A tryptophan, its broad ring set in a helix beside a β-strand, marks the binding site on the target, a UspA domain-containing protein from Saliceae. A 65-residue minibinder was edited against this site, with each round compared with the best design so far, the baseline. All structures, and all gains, losses and ties, were computed rather than measured.

Target sequence: MAGTGKKVMALGMDNSEPSFYALQWTLDHFFVPFGQDPPFKLLIIHAQPPLASVVGFTGPGLVDVIPIMEADSKKRAQNVVEKAREVCNNTGVTNVVVEVVEGDARNVICDAVDRHHASILVVGSHNYGAVKRALLGSVSDHCSHNAHCSVLIVKQPKH

Starting binder: MIKFKKYFKEFPEDRSPEAILKLIEEKYKEFKEEGYDISYKEFYVDFYLYLAQYMKDVEFIPKER

Predicted structure:
């Protein structure tokens, strides 16, 4: 499986309208025209905020709130995954990998691009600034071993 | 790297997905007639990314190298 030559297109997304616009756009322009033999394997990446960062804002009584916050966070991530898979299924693109990773979006997306050797990263306009900074402005030591991925920013039309 | 500037003299006024697809198909046919050995999938991706530099609703930021 590794070294088959099939390139990876990664899509960083959240539960936002611009993210789902970018997903649909990606499918329509780089997958649907090719039927069952597209030029890329699609990897969808969703960064889930770490519970520690959310918990750090609460005061006394923290222990009673943590299970509720964990359940809510997992449900939000499941909702993103379910919606993303539904969009893919509706377009007939079913060979899609969806990853949910806990962490800061910049780190999560950069690490996923490196781990999967993605050739192109697609992001929507609502979040492109943060993701762009993570991939284009990051010259950190842990990213210095790999070249940065090319980035395609999909901008939802103004309405 | 293929120099696409030679083959792209005009950008279509209609920048819909359908118009862009039609443009790519036309340019691929021209490209093949000149003897280049490239698959449609490879051409489509490379040319689309070249066109993205000129689209307002899409921005392409190439890898540094």
């Amino acid at each position: 499986m590794a070294g088959t030559g099939k390139k990876v297109m990664a899509l960083g997304m959240d539960n936002s309208e611009p993210s789902f616009y970018a997903l649909q756009w990606t499918l329509d322009h780089f997958f649907v025209p090719f039927g069952q033999d597209p030029p890329f394997k699609l990897l969808i990446i969703h960064a889930q905020p770490p519970l520690a960062s959310v918990v750090g804002f609460t005061g006394p009584g923290l222990v009673d709130v943590i299970p509720i916050m964990e359940a809510d966070s997992k449900k939000r991530a499941q909702n993103v995954v379910e919606k993303a898979r539904e969009v893919c299924n509706n377009t007939g693109v079913t060979n899609v990998v969806v990853e949910v990773v806990e962490g800061d979006a910049r780190n999560v997306i950069c690490d996923a691009v490196d781990r999967h050797h993605a050739s192109i990263l697609v992001v929507g306009s609502h979040n492109y600034g943060a993701v762009k900074r993570a991939l284009l402005g990051s010259v950190s030591d842990h990213c210095s071993h790999n070249a940065h991925c090319s980035v395609l920013i999909v901008k939802q039309p103004k309405h | 790297m293929i120099k696409f500037k030679k083959y792209f003299k005009e950008f279509p006024e209609d920048r819909s997905p359908e118009a862009i697809l039609k443009l790519i198909e036309e340019k691929y046919k021209e490209f093949k007639e000149e003897g280049y050995d490239i698959s449609y999938k490879e051409f489509y991706v490379d040319f689309y990314l070249y066109l993205a530099q000129y689209m307002k609703d899409v921005e392409f930021i190439p890898k540094e190298r």

In the starting model, the binder's second helix lay against target W25, H29, F30 and F34, while its strand paired with the target strand around V151 and I153. All edits below are to the binder.

## Round 1: Y44K/Y48L/A52I

Y44 touched target F30 and F34 and hydrogen-bonded to the H29 backbone. Y48 lay against target W25, H29 and F30, and A52 grazed L152. The combination was computed to be strongly unfavorable. K44 formed a salt bridge with target D37, L48 shifted to F30 and F34, and I52 reached F30 and L152. These contacts apparently could not make up for two lost aromatic rings.

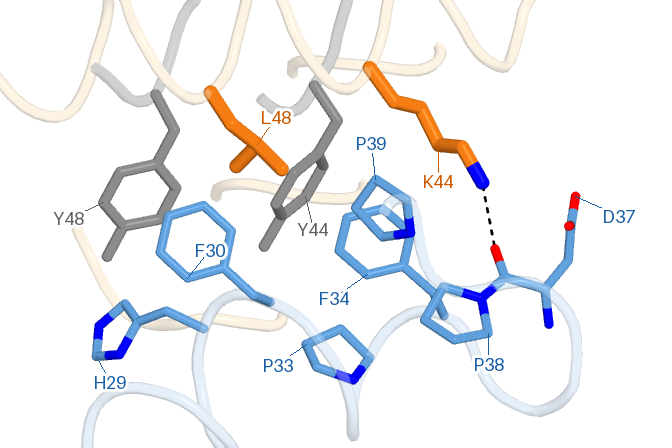
Y44K and Y48L near target H29, F30, F34 and D37, with old side chains gray, new ones orange and target residues blue. These views use one predicted model apiece and draw its polar contacts as dashes; the description keeps to bonds found in a majority of the models.

## Round 2: V45F/Y48N/E59I

V45 rested on target P39 and F40, Y48 covered the W25 patch, and E59 formed salt bridges with target K132 and K155. The result was highly unfavorable, with no reliable pose. Crowding, a lost ring or a lost charge could each have contributed.

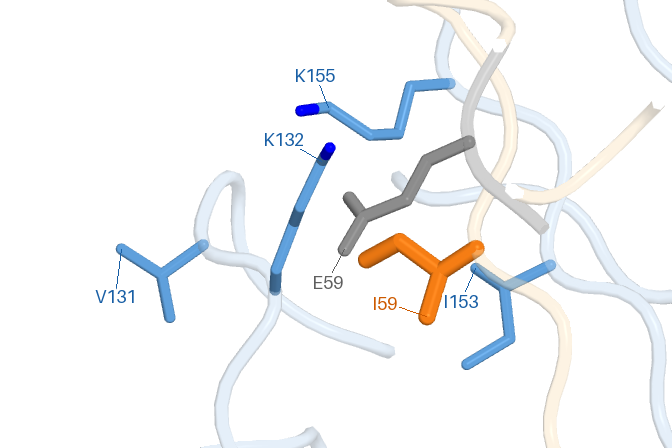
E59I near target K132, I153 and K155.

## Round 3: V58W

V58, on the binder's strand, touched target W25 and L152. Tryptophan here was computed to be very unfavorable. It kept W25 but lost L152, suggesting that it was too large to settle between them.

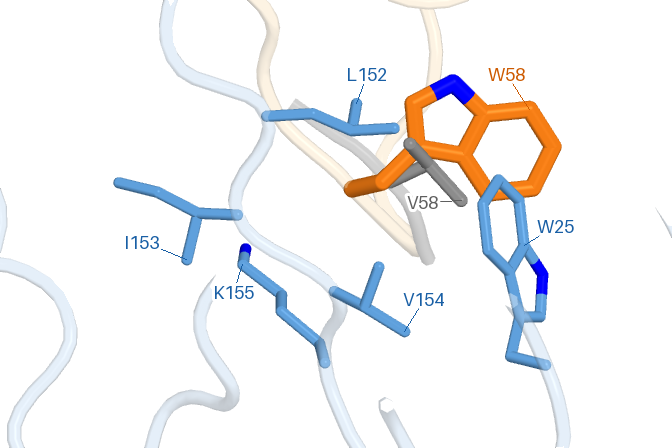
V58W beside target W25 and L152.

## Round 4: A52R/E59L

A52 made only glancing contact with target L152, while E59 paired with target K132 and K155. This edit pair proved strongly unfavorable and gave no dependable pose. As in round 2, the acid facing the lysines was gone, though arginine near a greasy surface may also have hurt.

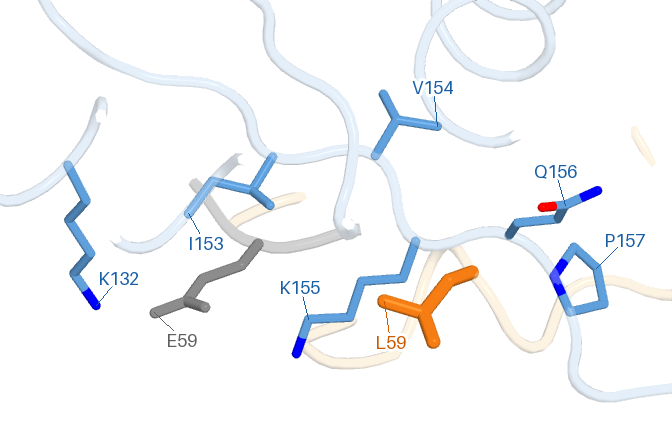
E59L, laid onto the earlier pose, near target K132 and K155.

## Round 5: R15H/K32I/Y48F

R15 and K32 had no steady target contacts. Y48 touched target W25, H29 and F30 and hydrogen-bonded to H29. Together the edits were computed to be favorable, and they entered the baseline. F48 kept all its neighbors without the hydrogen bond, so the hydroxyl seemed dispensable. The H15 backbone bonded to target H29, binder V58 gained target V154, and I32 made no steady contact. No single edit could be credited.

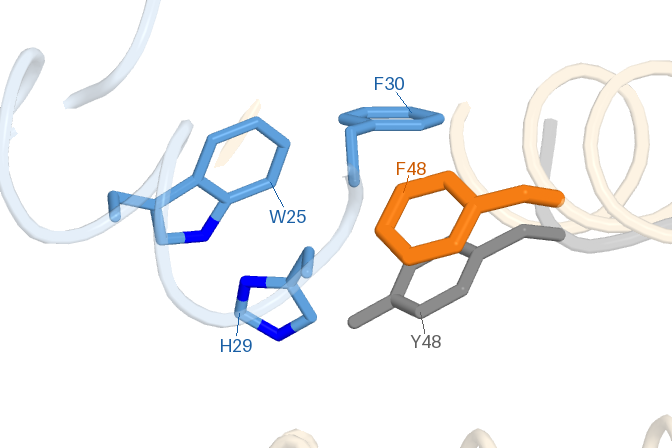
Y48F against target W25, H29 and F30.

## Round 6: Y44Q

Y44 lay across target H29, F30 and F34, with its hydrogen bond to the H29 backbone. The computed effect of glutamine was sharply unfavorable. Q44 retained only F34, and binder Y40 lost its own contact with that residue. A flexible amide probably could not replace a ring that both filled the aromatic patch and held a hydroxyl in place.

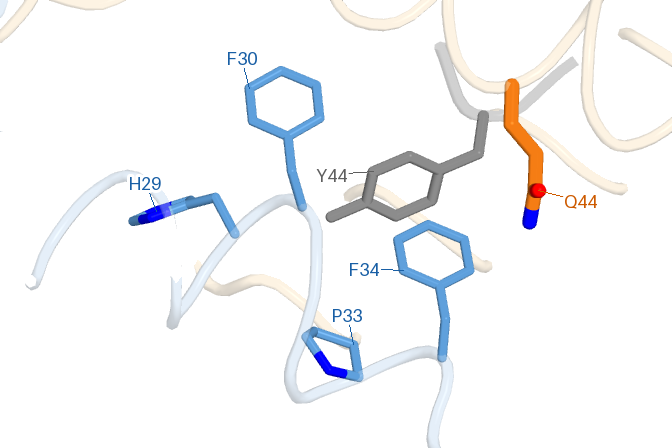
Y44Q near target H29, F30 and F34.

## Round 7: V58W

V58 now touched target W25, L152 and V154. On this baseline, tryptophan came out plainly unfavorable. Only its W25 contact survived, while binder L49 lost target L152 and binder I61 lost target I153. The bulk probably disturbed packing along the strand.

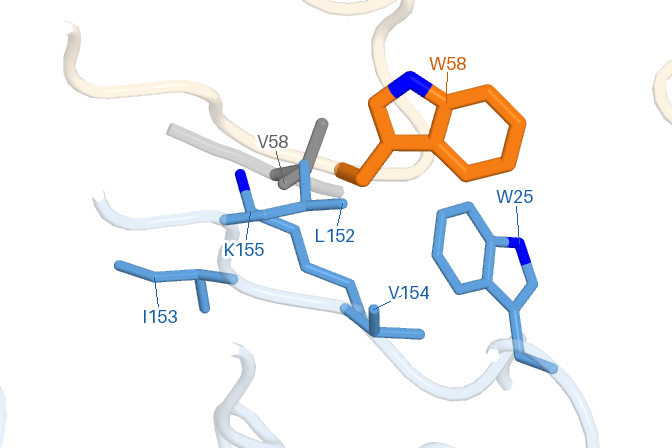
V58W near target W25, L152 and V154.

## Round 8: L49R/K56L/D57N

L49 nestled against target I120 and L152. In the loop, K56 brushed target K155 and D57 bonded to it backbone to backbone. The set was computed to be heavily unfavorable, and no convincing pose emerged. Placing a charge against two hydrophobic side chains was a plausible cause, but was not tested alone.

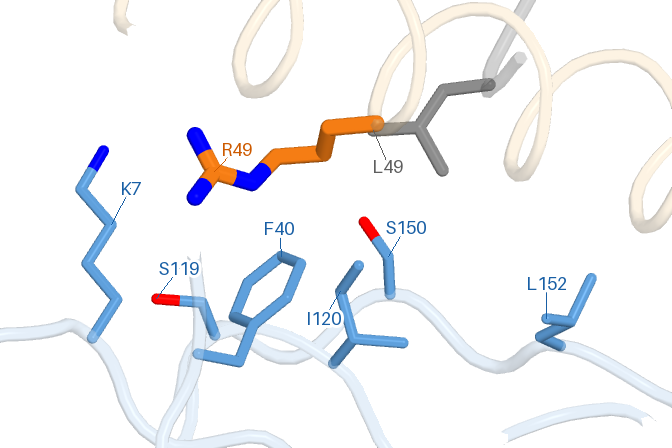
L49R near target I120 and L152.

## Round 9: I61Y

I61 touched target S144 and I153 and shared a backbone hydrogen bond with V151. Tyrosine was computed to be favorable and was carried forward. It kept the same partners, and binder E59 gained packing against target K155. The ring may have covered the surface more fully, although the contacts did not clearly explain the gain.

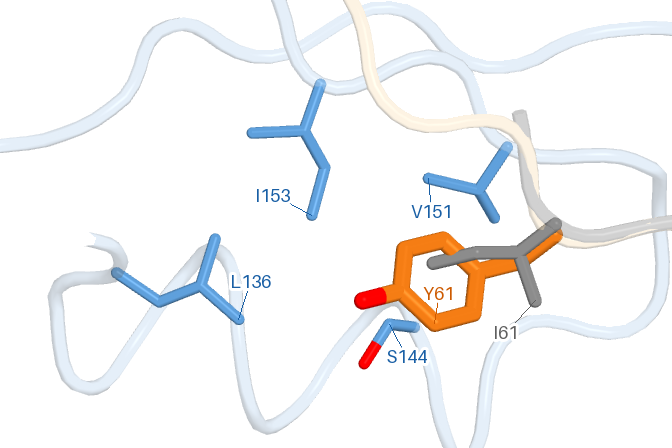
I61Y near target S144, V151 and I153.

## Round 10: S16A/Y44V/V58A

S16 grazed target H29, Y44 spanned H29, F30 and F34, and V58 met W25, L152 and V154. Shrinking all three was strongly unfavorable and left the pose uncertain. Given round 6, losing Y44 was a likely contributor.

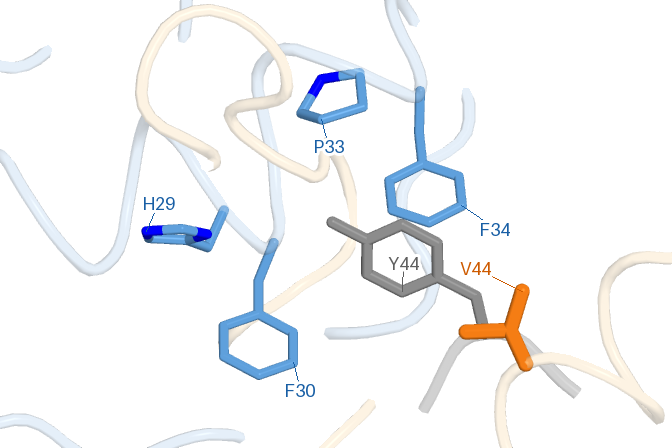
Y44V, laid onto the earlier pose, near target H29, F30 and F34.

## Round 11: F60R/Y61W/K63Y

F60 rested on target S150 and L152, Y61 on S144 and I153, and K63 on H148 and C149. The calculation found this trio very unfavorable, with no trustworthy pose. A charge beside L152 or extra bulk along the strand might have disrupted the pairing.

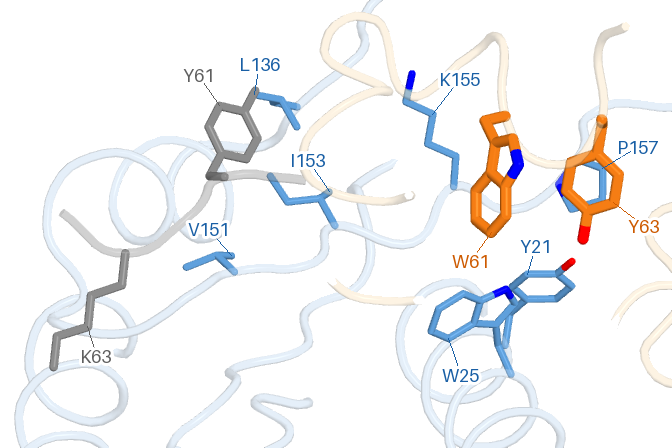
Y61W and K63Y, laid onto the earlier pose, with target L136, V151 and I153 among the residues shown.

## Round 12: D57G

D57 held target K155 through a backbone hydrogen bond. Glycine was computed to be about neutral, so the baseline stayed. The bond persisted, as it needs no side chain, though binder V58 lost target L152.

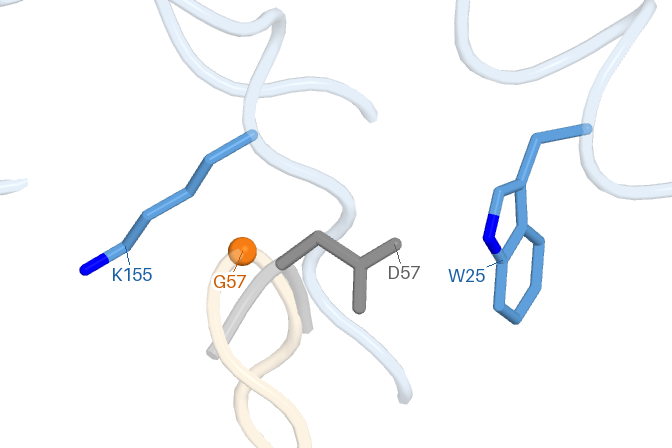
D57G near target W25 and K155.

## Round 13: F11L/D57G

F11, in a binder loop, had no steady target contact, and D57 still made its backbone bond to target K155. This pair was computed to be favorable and joined the baseline. G57 behaved as in round 12, and L11 made no steady contact. Since D57G alone was neutral, the gain pointed to F11L or to the combination, perhaps through the binder's own fold. The contacts offered no explanation.

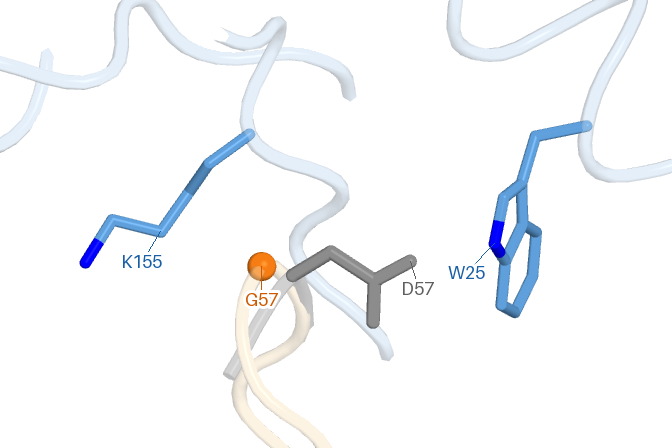
D57G with target W25 and K155.

## Round 14: L49M/Y61S

L49 touched target I120 and L152, and Y61 covered S144 and I153. The computed outcome was markedly unfavorable, a large setback. M49 traded L152 for F30, and S61 kept only the backbone bond to V151. Binder R65 also lost its hydrogen bonds to the backbone of target C143, S144 and A147, suggesting that the ring had helped position the binder's tail.

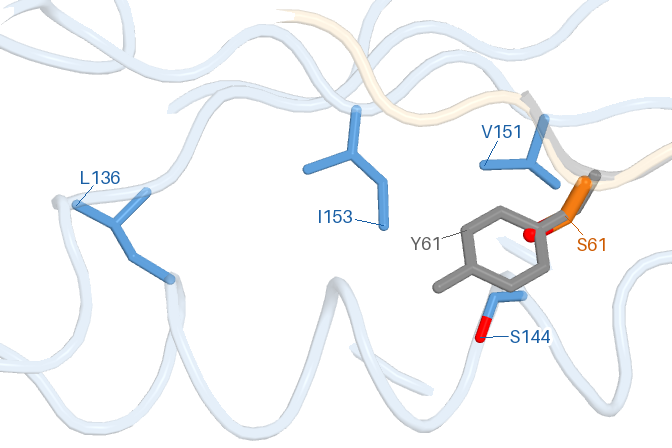
Y61S near target S144, V151 and I153.

## Round 15: L49M/F60Y

L49 lay on target I120 and L152, and F60 on S150 and L152. These edits were computed to make little difference and were not kept. M49 held both partners, while Y60 retained L152 alone. Methionine thus seemed tolerable, making Y61S the likelier problem in round 14.

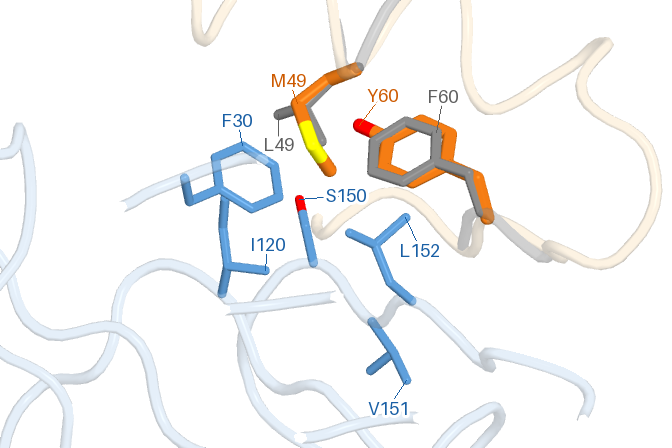
L49M and F60Y near target I120, S150 and L152.

## Round 16: P17E/Y40F/Y44L

P17 touched target D28 and H29, Y40 touched F34, and Y44 spanned the aromatic patch. The combination was strongly unfavorable, yielding no credible pose. Y44 had again been removed, and glutamate near target D28 may have added repulsion.

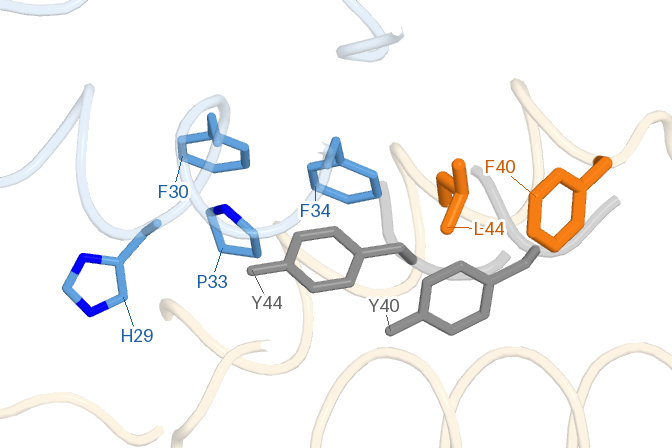
Y44L and Y40F near target H29, F30 and F34.

## Round 17: Y61Q

Y61 lay against target S144 and I153 and bonded to the V151 backbone. Glutamine was computed to be unfavorable. Like serine, it kept the backbone bond but lost the packing, and binder R65 again let go of target C143, S144 and A147. This position seemed to need a substantial nonpolar surface.

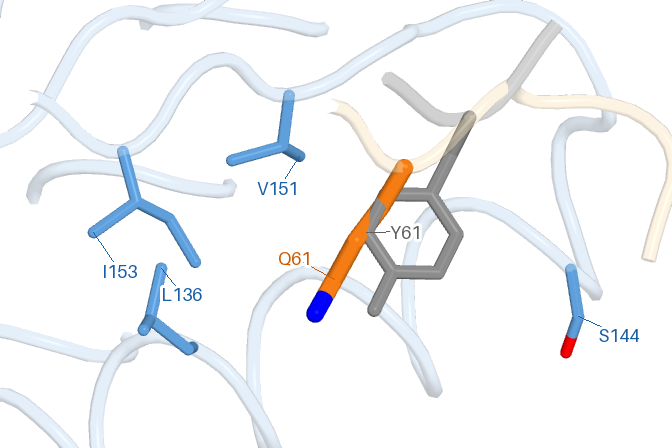
Y61Q near target S144, V151 and I153.

## What the predictions favor

The best design came from round 13 and carried F11L/R15H/K32I/Y48F/D57G/I61Y. It was computed to be far more favorable than the start, with a confidently predicted interface.

Final binder: MIKFKKYFKELPEDHSPEAILKLIEEKYKEFIEEGYDISYKEFYVDFFLYLAQYMKGVEFYPKER

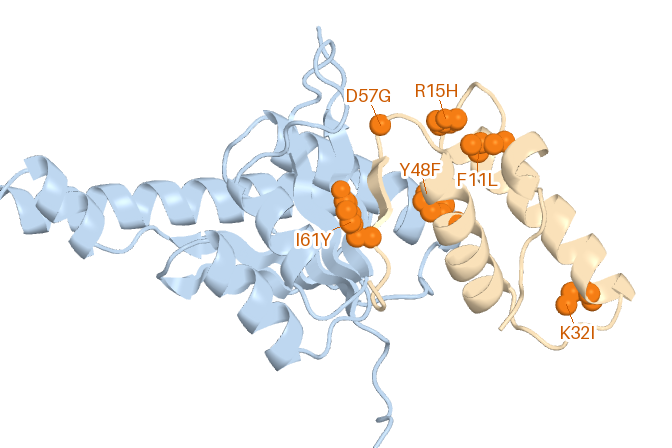
The final complex, with the target pale blue, the binder pale orange and side chains that differ from the start as orange spheres.

Against target W25, H29, F30 and F34, the predictions favor aromatic rings on the binder's helix: tyrosine at 44, whose hydroxyl can reach the H29 backbone, and phenylalanine at 48. Against target I120 and L152, they favor a hydrophobic residue at binder position 49, either leucine or methionine, and an aromatic one at 60.

Along the target strand, they favor intact backbone pairing with V151, I153 and K155. The binder does best with compact valine at 58 and tyrosine at 61, with R65 bonding to the target backbone nearby. Position 57 needs no side chain. Glutamate at 59, facing target K155, looks worth keeping, although it was never changed alone.

The predictions argue against removing the ring at binder position 44, putting tryptophan at 58, or placing serine or glutamine at 61. More tentatively, they discourage arginine at 49, 52 or 60, beside the target's hydrophobic L152.